# A minibinder against a cation:proton antiporter regulatory subunit

The binder covers a largely nonpolar face of the target's β-strands, along with the loops on either side. The target is a cation:proton antiporter regulatory subunit from Eubacteriales, and the binder is a helical miniprotein of 64 residues. All structures and outcomes here are computed predictions, untested by experiment.

Target sequence: MTNLREYDLPGVGKKFVLKTYSRQRLAVIIHHEGKRELYILDQEDEPIASVVLQDEEARQLGAVIGGAYYKPMAVESLEETLDQLKIEWYQVESATPLAGKSIAELDIRQRYGVSVVAVVRNQANFPHPPATFVFESGDTVAVLGKPDDLKGFYRLVRSGQRRNDG

Starting design: SDRERRREALRRFYKTLSKLKDEKLKASFENLIQYFASQDLPVEEFLDFADYLIEELEEIIRKQ

This is the structural model for those sequences.
């Protein structure tokens, strides 16, 4: 069990200190105005490194750390999620197998075990699209299915060019 | 009226949704219907969509 301690900093905000399972220490100061200061501490509680985050940046980093964009397999137990239905929203990338083909041509339900429940295209709406609906690059697709089926479907909407070379 | 028909469809949807135990999935279905409720859809398309989602929910609820 991790140890998270909270301290009031009158006139400034609140301080939180987390001791990780790997015996590292992190401190976060949340200022009243929304700014965050993150510190990596040594065993004597002296800062080794620090970073300042604006409120927006902190919310984005928190979402990433919390798994909003990527969830490691160890955290998402296969037994806990194997049969759990989900609705996921995907954006159809350029040069994908999905773009330019219909729901019927792709045989989505039979081949991938998922249901396309809605599509949004540049503010145009296609709730429960018919089998003749043709996907385009840039479509946002709402899909209902089990986690493993959704992973299979996800390969249809991405081009394999998601790597940033930065 | 069209407004009253939309409200009735939403009421039926939420009645069915309340029976779903999976809180994350419940939130996903609510977000989905509310997005399309906020759009300028013809009433018949919205009603058909609400009925479709109710059918999907009823099947999920039957298996839970």

Each trial makes replacements in the template, the best design so far, and is compared with it. Replacements always refer to the binder, and target residues are marked as such.

## Trial 1: L25A/F36W

Both positions lie in helix 2, where L25 rests against target L85 and K86, and F36 against target A118, N125 and P127. The variant ranks far worse than the starting design and has no reliable binding pose. Alanine probably gives up nonpolar contact, while tryptophan may be too bulky, and either could account for the loss.

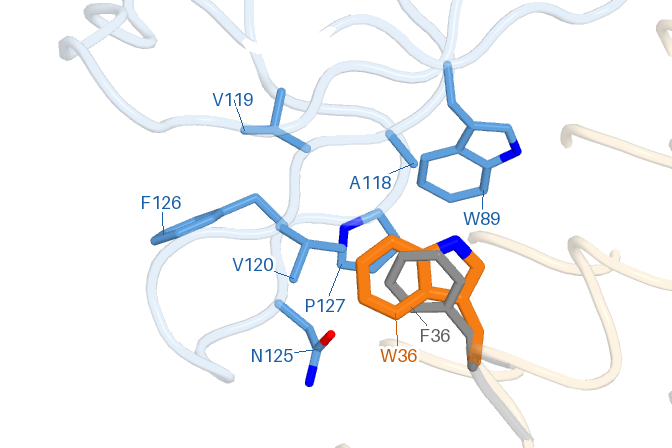
F36W laid onto the template's pose near target A118, V120, N125 and P127, with the old side chain gray, the new one orange and target residues blue. Each close-up shows one of several predicted models, with close polar atoms joined by dashes; the text counts only contacts that most of the models share.

## Trial 2: L32Y/L41R

L32 in helix 2 contacts target W89 and V117, and L41 in the following loop lies on target P127. Predicted affinity falls sharply, and the binder's placement becomes uncertain. Both replacements bring polar groups to nonpolar contacts, which may make them costly to bury.

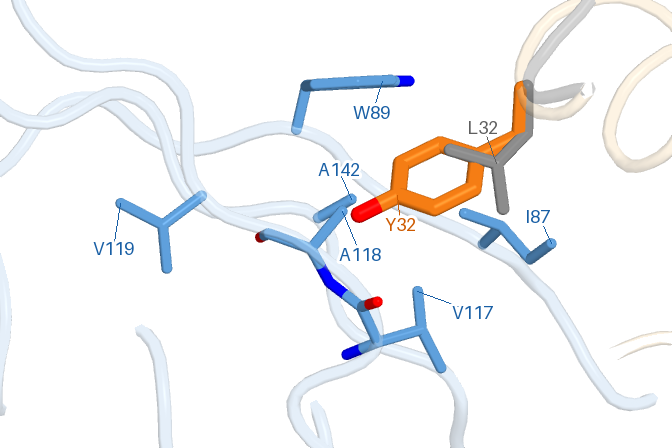
L32Y overlaid on the template's pose, with target I87, W89 and V117.

## Trial 3: F29Y/Q39Y

F29 in helix 2 sits against target I87 and L144, while loop residue Q39 hydrogen-bonds to target N125. The pair is predicted to destabilize the complex severely, leaving no dependable pose. The added hydroxyl at 29 may lack a partner, and a ring at 39 may not reproduce glutamine's hydrogen bond.

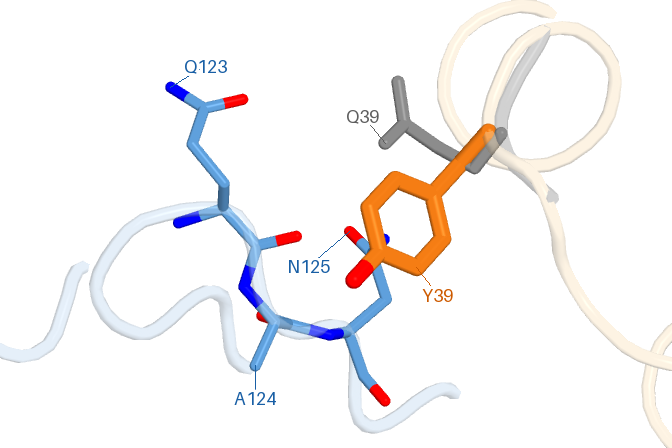
Q39Y overlaid on the template's pose, beside target Q123, A124 and N125.

## Trial 4: S28I/D51S

S28 in helix 2 touches target I87, whereas D51 in helix 3 has no lasting target contact. This design ranks far worse, and its contacts cannot be assigned with confidence. Crowding by the larger, branched isoleucine is a plausible cause, though D51S may contribute.

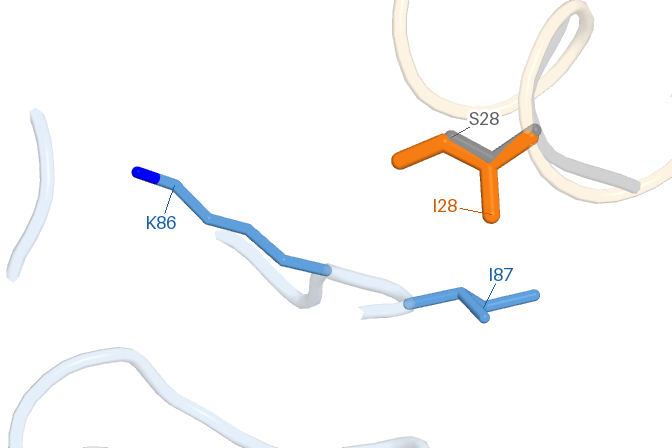
S28I overlaid on the template's pose, next to target K86 and I87.

## Trial 5: L32F/F36H

These replacements alter the leucine on target W89 and V117 and the phenylalanine on target A118, N125 and P127. Predicted affinity falls steeply, and no clear binding mode emerges. Position 32 may have too little room for a ring, and histidine may be too polar for position 36.

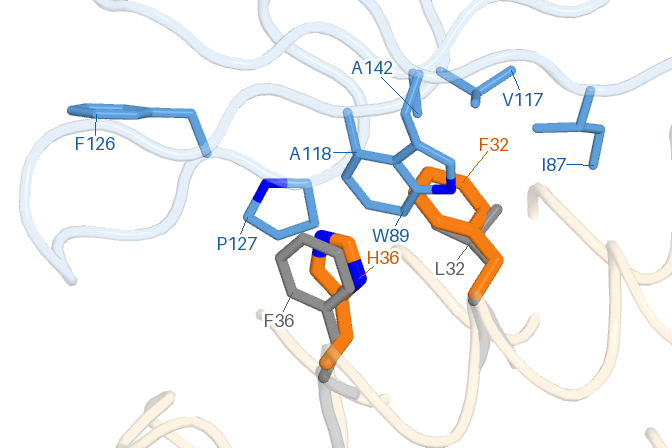
L32F/F36H overlaid on the template's pose, among target W89, V117, A118 and P127.

## Trial 6: K21E/E45Q/D51N

K21 lies in a loop, and E45 and D51 in helix 3. None is in steady contact with the target. The variant ranks better and becomes the template. Q45 now lies against target P127, and the binder's unchanged D48 gains a hydrogen bond to target H128, while E21 and N51 remain out of contact. Removing negative charge around D48 may help helix 3 settle against this target loop, though no single replacement can be credited.

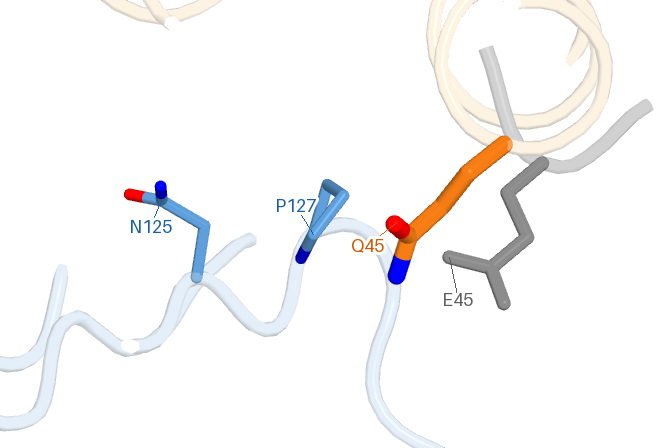
E45Q with target N125 and P127.

## Trial 7: S28A/Y35L/E56I

In helix 2, S28 touches target I87 and Y35 touches target V120. In helix 3, E56 forms a salt bridge with target R109. Together the replacements are predicted to destabilize the complex. A28 still meets target I87, L35 shifts to target W89, and I56 only grazes target V117 and L144. Losing the tyrosine's contact may be the cost, but its effect cannot be separated from the other changes.

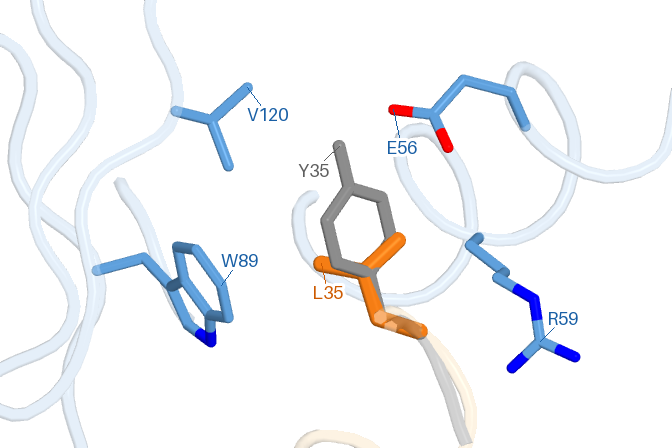
Y35L with target E56, R59, W89 and V120, the old binder laid onto the new pose.

## Trial 8: Y35S/Q39Y/Y52L

Y35 lies on target V120, Q39 on target N125, and Y52 of helix 3 on target V117 and H128. The design ranks far worse, with no trustworthy placement on the target. Removing both aromatic rings probably strips away packing surface. Q39Y also appears in trial 3, but neither trial isolates it.

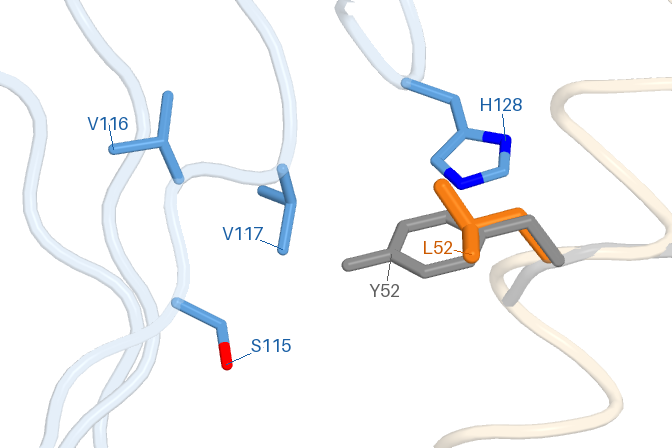
Y52L overlaid on the template's pose, near target V116, V117 and H128.

## Trial 9: R7E/K24E

Two positive residues become negative, R7 in helix 1 and K24 in helix 2. Neither has a regular partner on the target. Predicted affinity rises, and both replacements carry forward. E24 forms a salt bridge with target K86, although it also sits near the like charge of target E76. E7 stays out of contact, so the bridge is the likelier explanation, with the shift in overall charge another possibility.

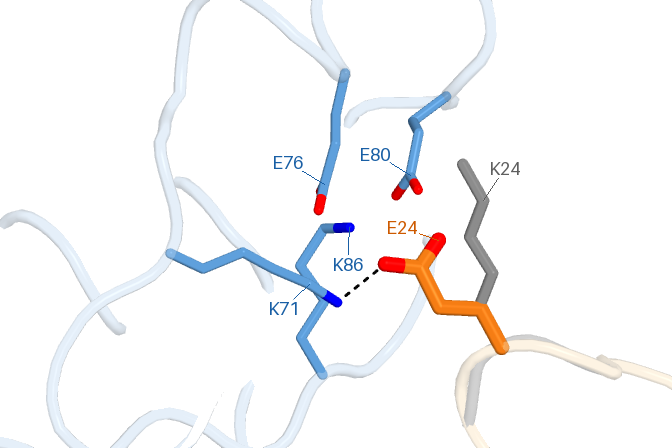
K24E with target K71, E76, E80 and K86, the old binder laid onto the new pose.

## Trial 10: E24N/N31S/L32I

Along helix 2, E24 pairs with target K86, N31 brushes target G66, and L32 rests on target W89. The variant ranks worse. N24 and S31 lose steady contact, while I32 reaches target W89 and V117, and the binder's F49 also picks up target V117. The added packing apparently does not make up for the lost salt bridge.

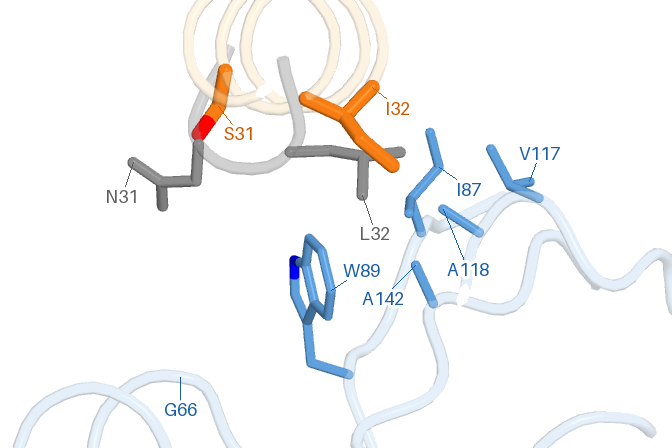
N31S/L32I with target G66, I87, W89 and V117.

## Trial 11: E24K/Q39N

E24K reverses the charge facing target K86, and Q39N shortens the amide side chain that hydrogen-bonds to target N125. Predicted affinity falls by a wide margin. K24 only skims target E79, N39 holds no steady contact, and the binder's F36 loses its contact with target V120. Lysine cannot form a salt bridge with another lysine, and asparagine is probably too short to reach target N125.

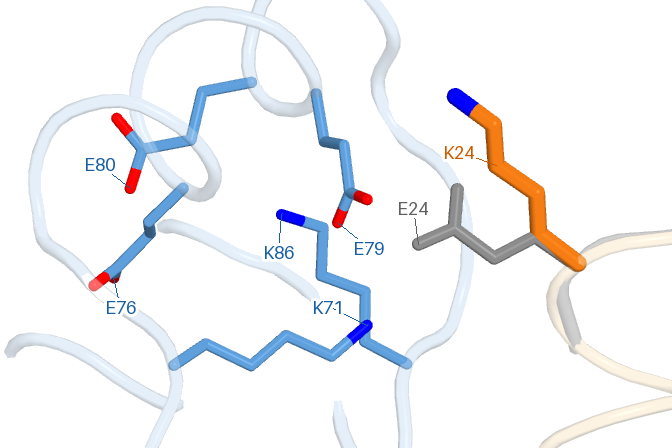
E24K with target E76, E79, E80 and K86.

## Trial 12: F29M/F36Y/Y52D

F29 contacts target I87 and L144, F36 spans target A118, V120, N125 and P127, and Y52 covers target V117 and H128. Replacing all three is predicted to destabilize the complex greatly, and the pose is unresolved. Likely costs include the lost rings at 29 and 52 and the burial of a hydroxyl or a charge against nonpolar surface.

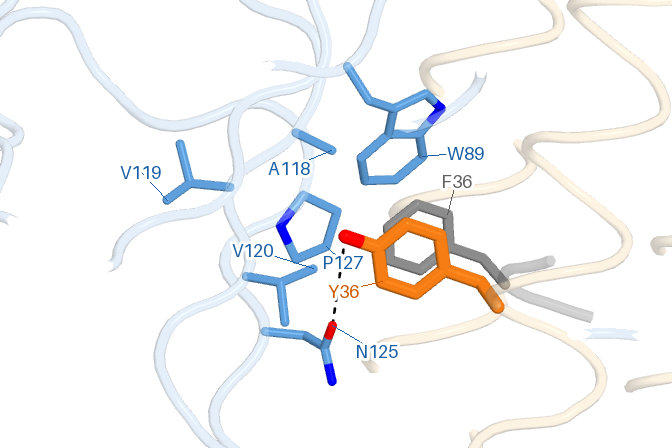
F36Y with target A118, V120, N125 and P127.

## Trial 13: Y35H/E56A

Y35 rests on target V120, and in this template the binder's E56 only brushes target R109 and L144. The design ranks far worse. H35 keeps the contact with target V120 and adds a hydrogen bond to target N125. A56 has no steady partner, and the binder's L41 comes off target P127. These modest changes do not explain so large a drop.

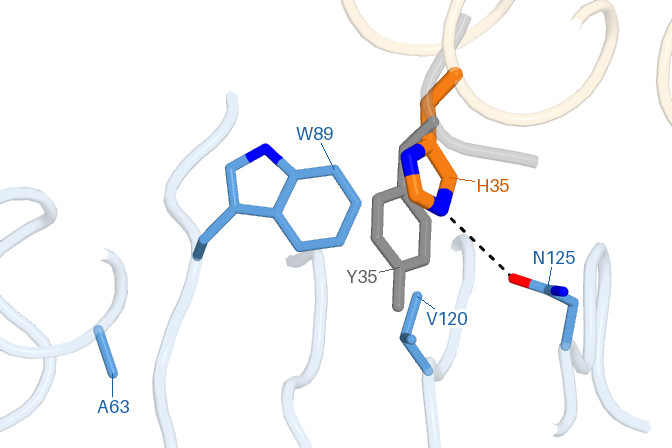
Y35H with target A63, W89, V120 and N125.

## Trial 14: D22P/E24I/Y52K

Loop residue D22 lightly touches target Q84 and L85, E24 bridges to target K86, and Y52 lies on target V117 and H128. Predicted affinity falls sharply. P22 and I24 merely graze target Q84, and K52 keeps only target H128. The binder's L32 gains target V117, but L41 leaves target P127 and D48 loses its hydrogen bond to target H128. The interface probably weakens at both ends.

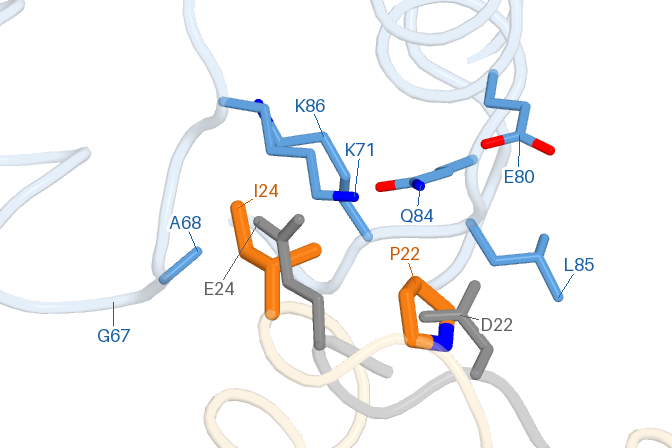
D22P/E24I with target Q84, L85 and K86.

## Trial 15: E7R/K15S/E24K

E7 and K15 in helix 1 have no steady target contact, while E24 pairs with target K86. The variant ranks worse. None of the new residues engages the target consistently. Because this reverses trial 9, with K15S added, it supports the value of the salt bridge without ruling out an effect of overall charge.

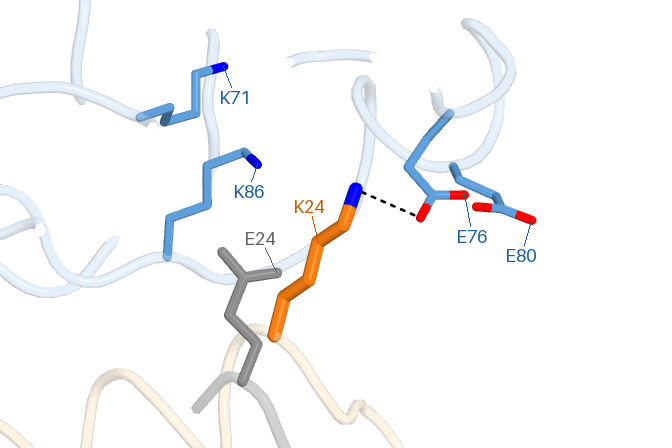
E24K with target K71, E76, E80 and K86.

## Trial 16: E4A/E56L/R62A

E4 in helix 1 and R62 in helix 3 lack regular target contacts, and the binder's E56 skims target R109 and L144. Predicted affinity is essentially unchanged, so the template stays. L56 now rests against target L144, while both alanines remain out of contact. Position 56 seems to tolerate a nonpolar side chain, but the new contact brings no net gain in this combination.

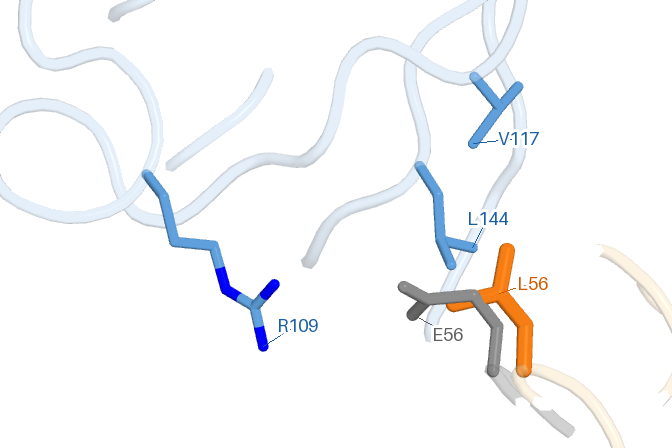
E56L with target R109, V117 and L144.

## Trial 17: S38G/E56I

S38, at the end of helix 2, lightly touches target R59, and the binder's E56 has marginal contact with target R109 and L144. The pair is predicted to stabilize the complex and enters the template. G38 grazes target E56, R59 and Q60, and I56 grazes target V117 and L144. Elsewhere on the binder, N31 settles onto target G66, and Y35 gains target V64 and A68. Removing the serine side chain may let helix 2 approach the target's helix more closely. E56I is also part of the poorer design in trial 7, so its own contribution is unclear.

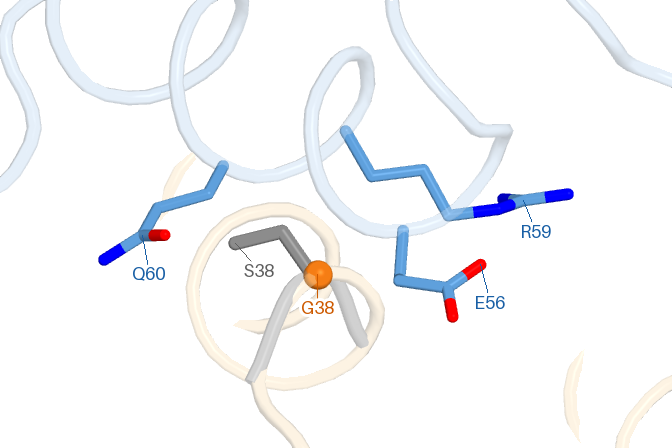
S38G with target E56, R59 and Q60, the old binder laid onto the new pose.

## Final design: R7E/K21E/K24E/S38G/E45Q/D51N/E56I

The best design overall combines the replacements of trials 6, 9 and 17, and it ranks far better than the start.

Final sequence: SDRERREEALRRFYKTLSKLEDEELKASFENLIQYFAGQDLPVEQFLDFANYLIEILEEIIRKQ

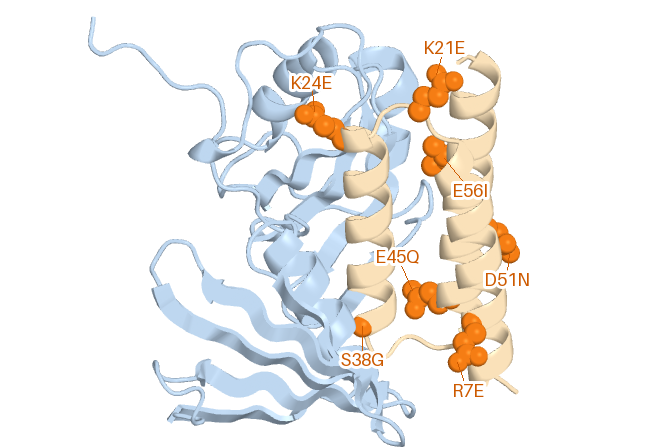
The whole final complex, with the target pale blue, the binder pale orange and the side chains that differ from the start as orange spheres.

## What the target wants from a binder

The predictions favor a nonpolar stripe along helix 2: L25 on target L85 and K86, F29 on target I87 and L144, L32 on target W89, and F36 on target A118, V120, N125 and P127. Tyrosine suits position 35, where it spans target V120 and the helix and loop around target V64 and A68. Small residues appear to fit at 28 and 38. Further along the binder, L41, Q45 and F49 cover target P127, Y52 covers target V117 and H128, and I60 meets target L85.

Around this core, the favored polar residues match their partners in charge and reach. Glutamate at 24 pairs with target K86, and N31, Q39 and D48 hydrogen-bond to the target's G66 backbone, N125 and H128, respectively. Position 56 can accommodate glutamate, leucine or isoleucine.

The predictions disfavor designs that enlarge the residues at 28, 32 or 36, add polar groups to the nonpolar core, or give up E24, Y35, Q39 or Y52. Every trial combines replacements, so these preferences at individual positions remain inferences.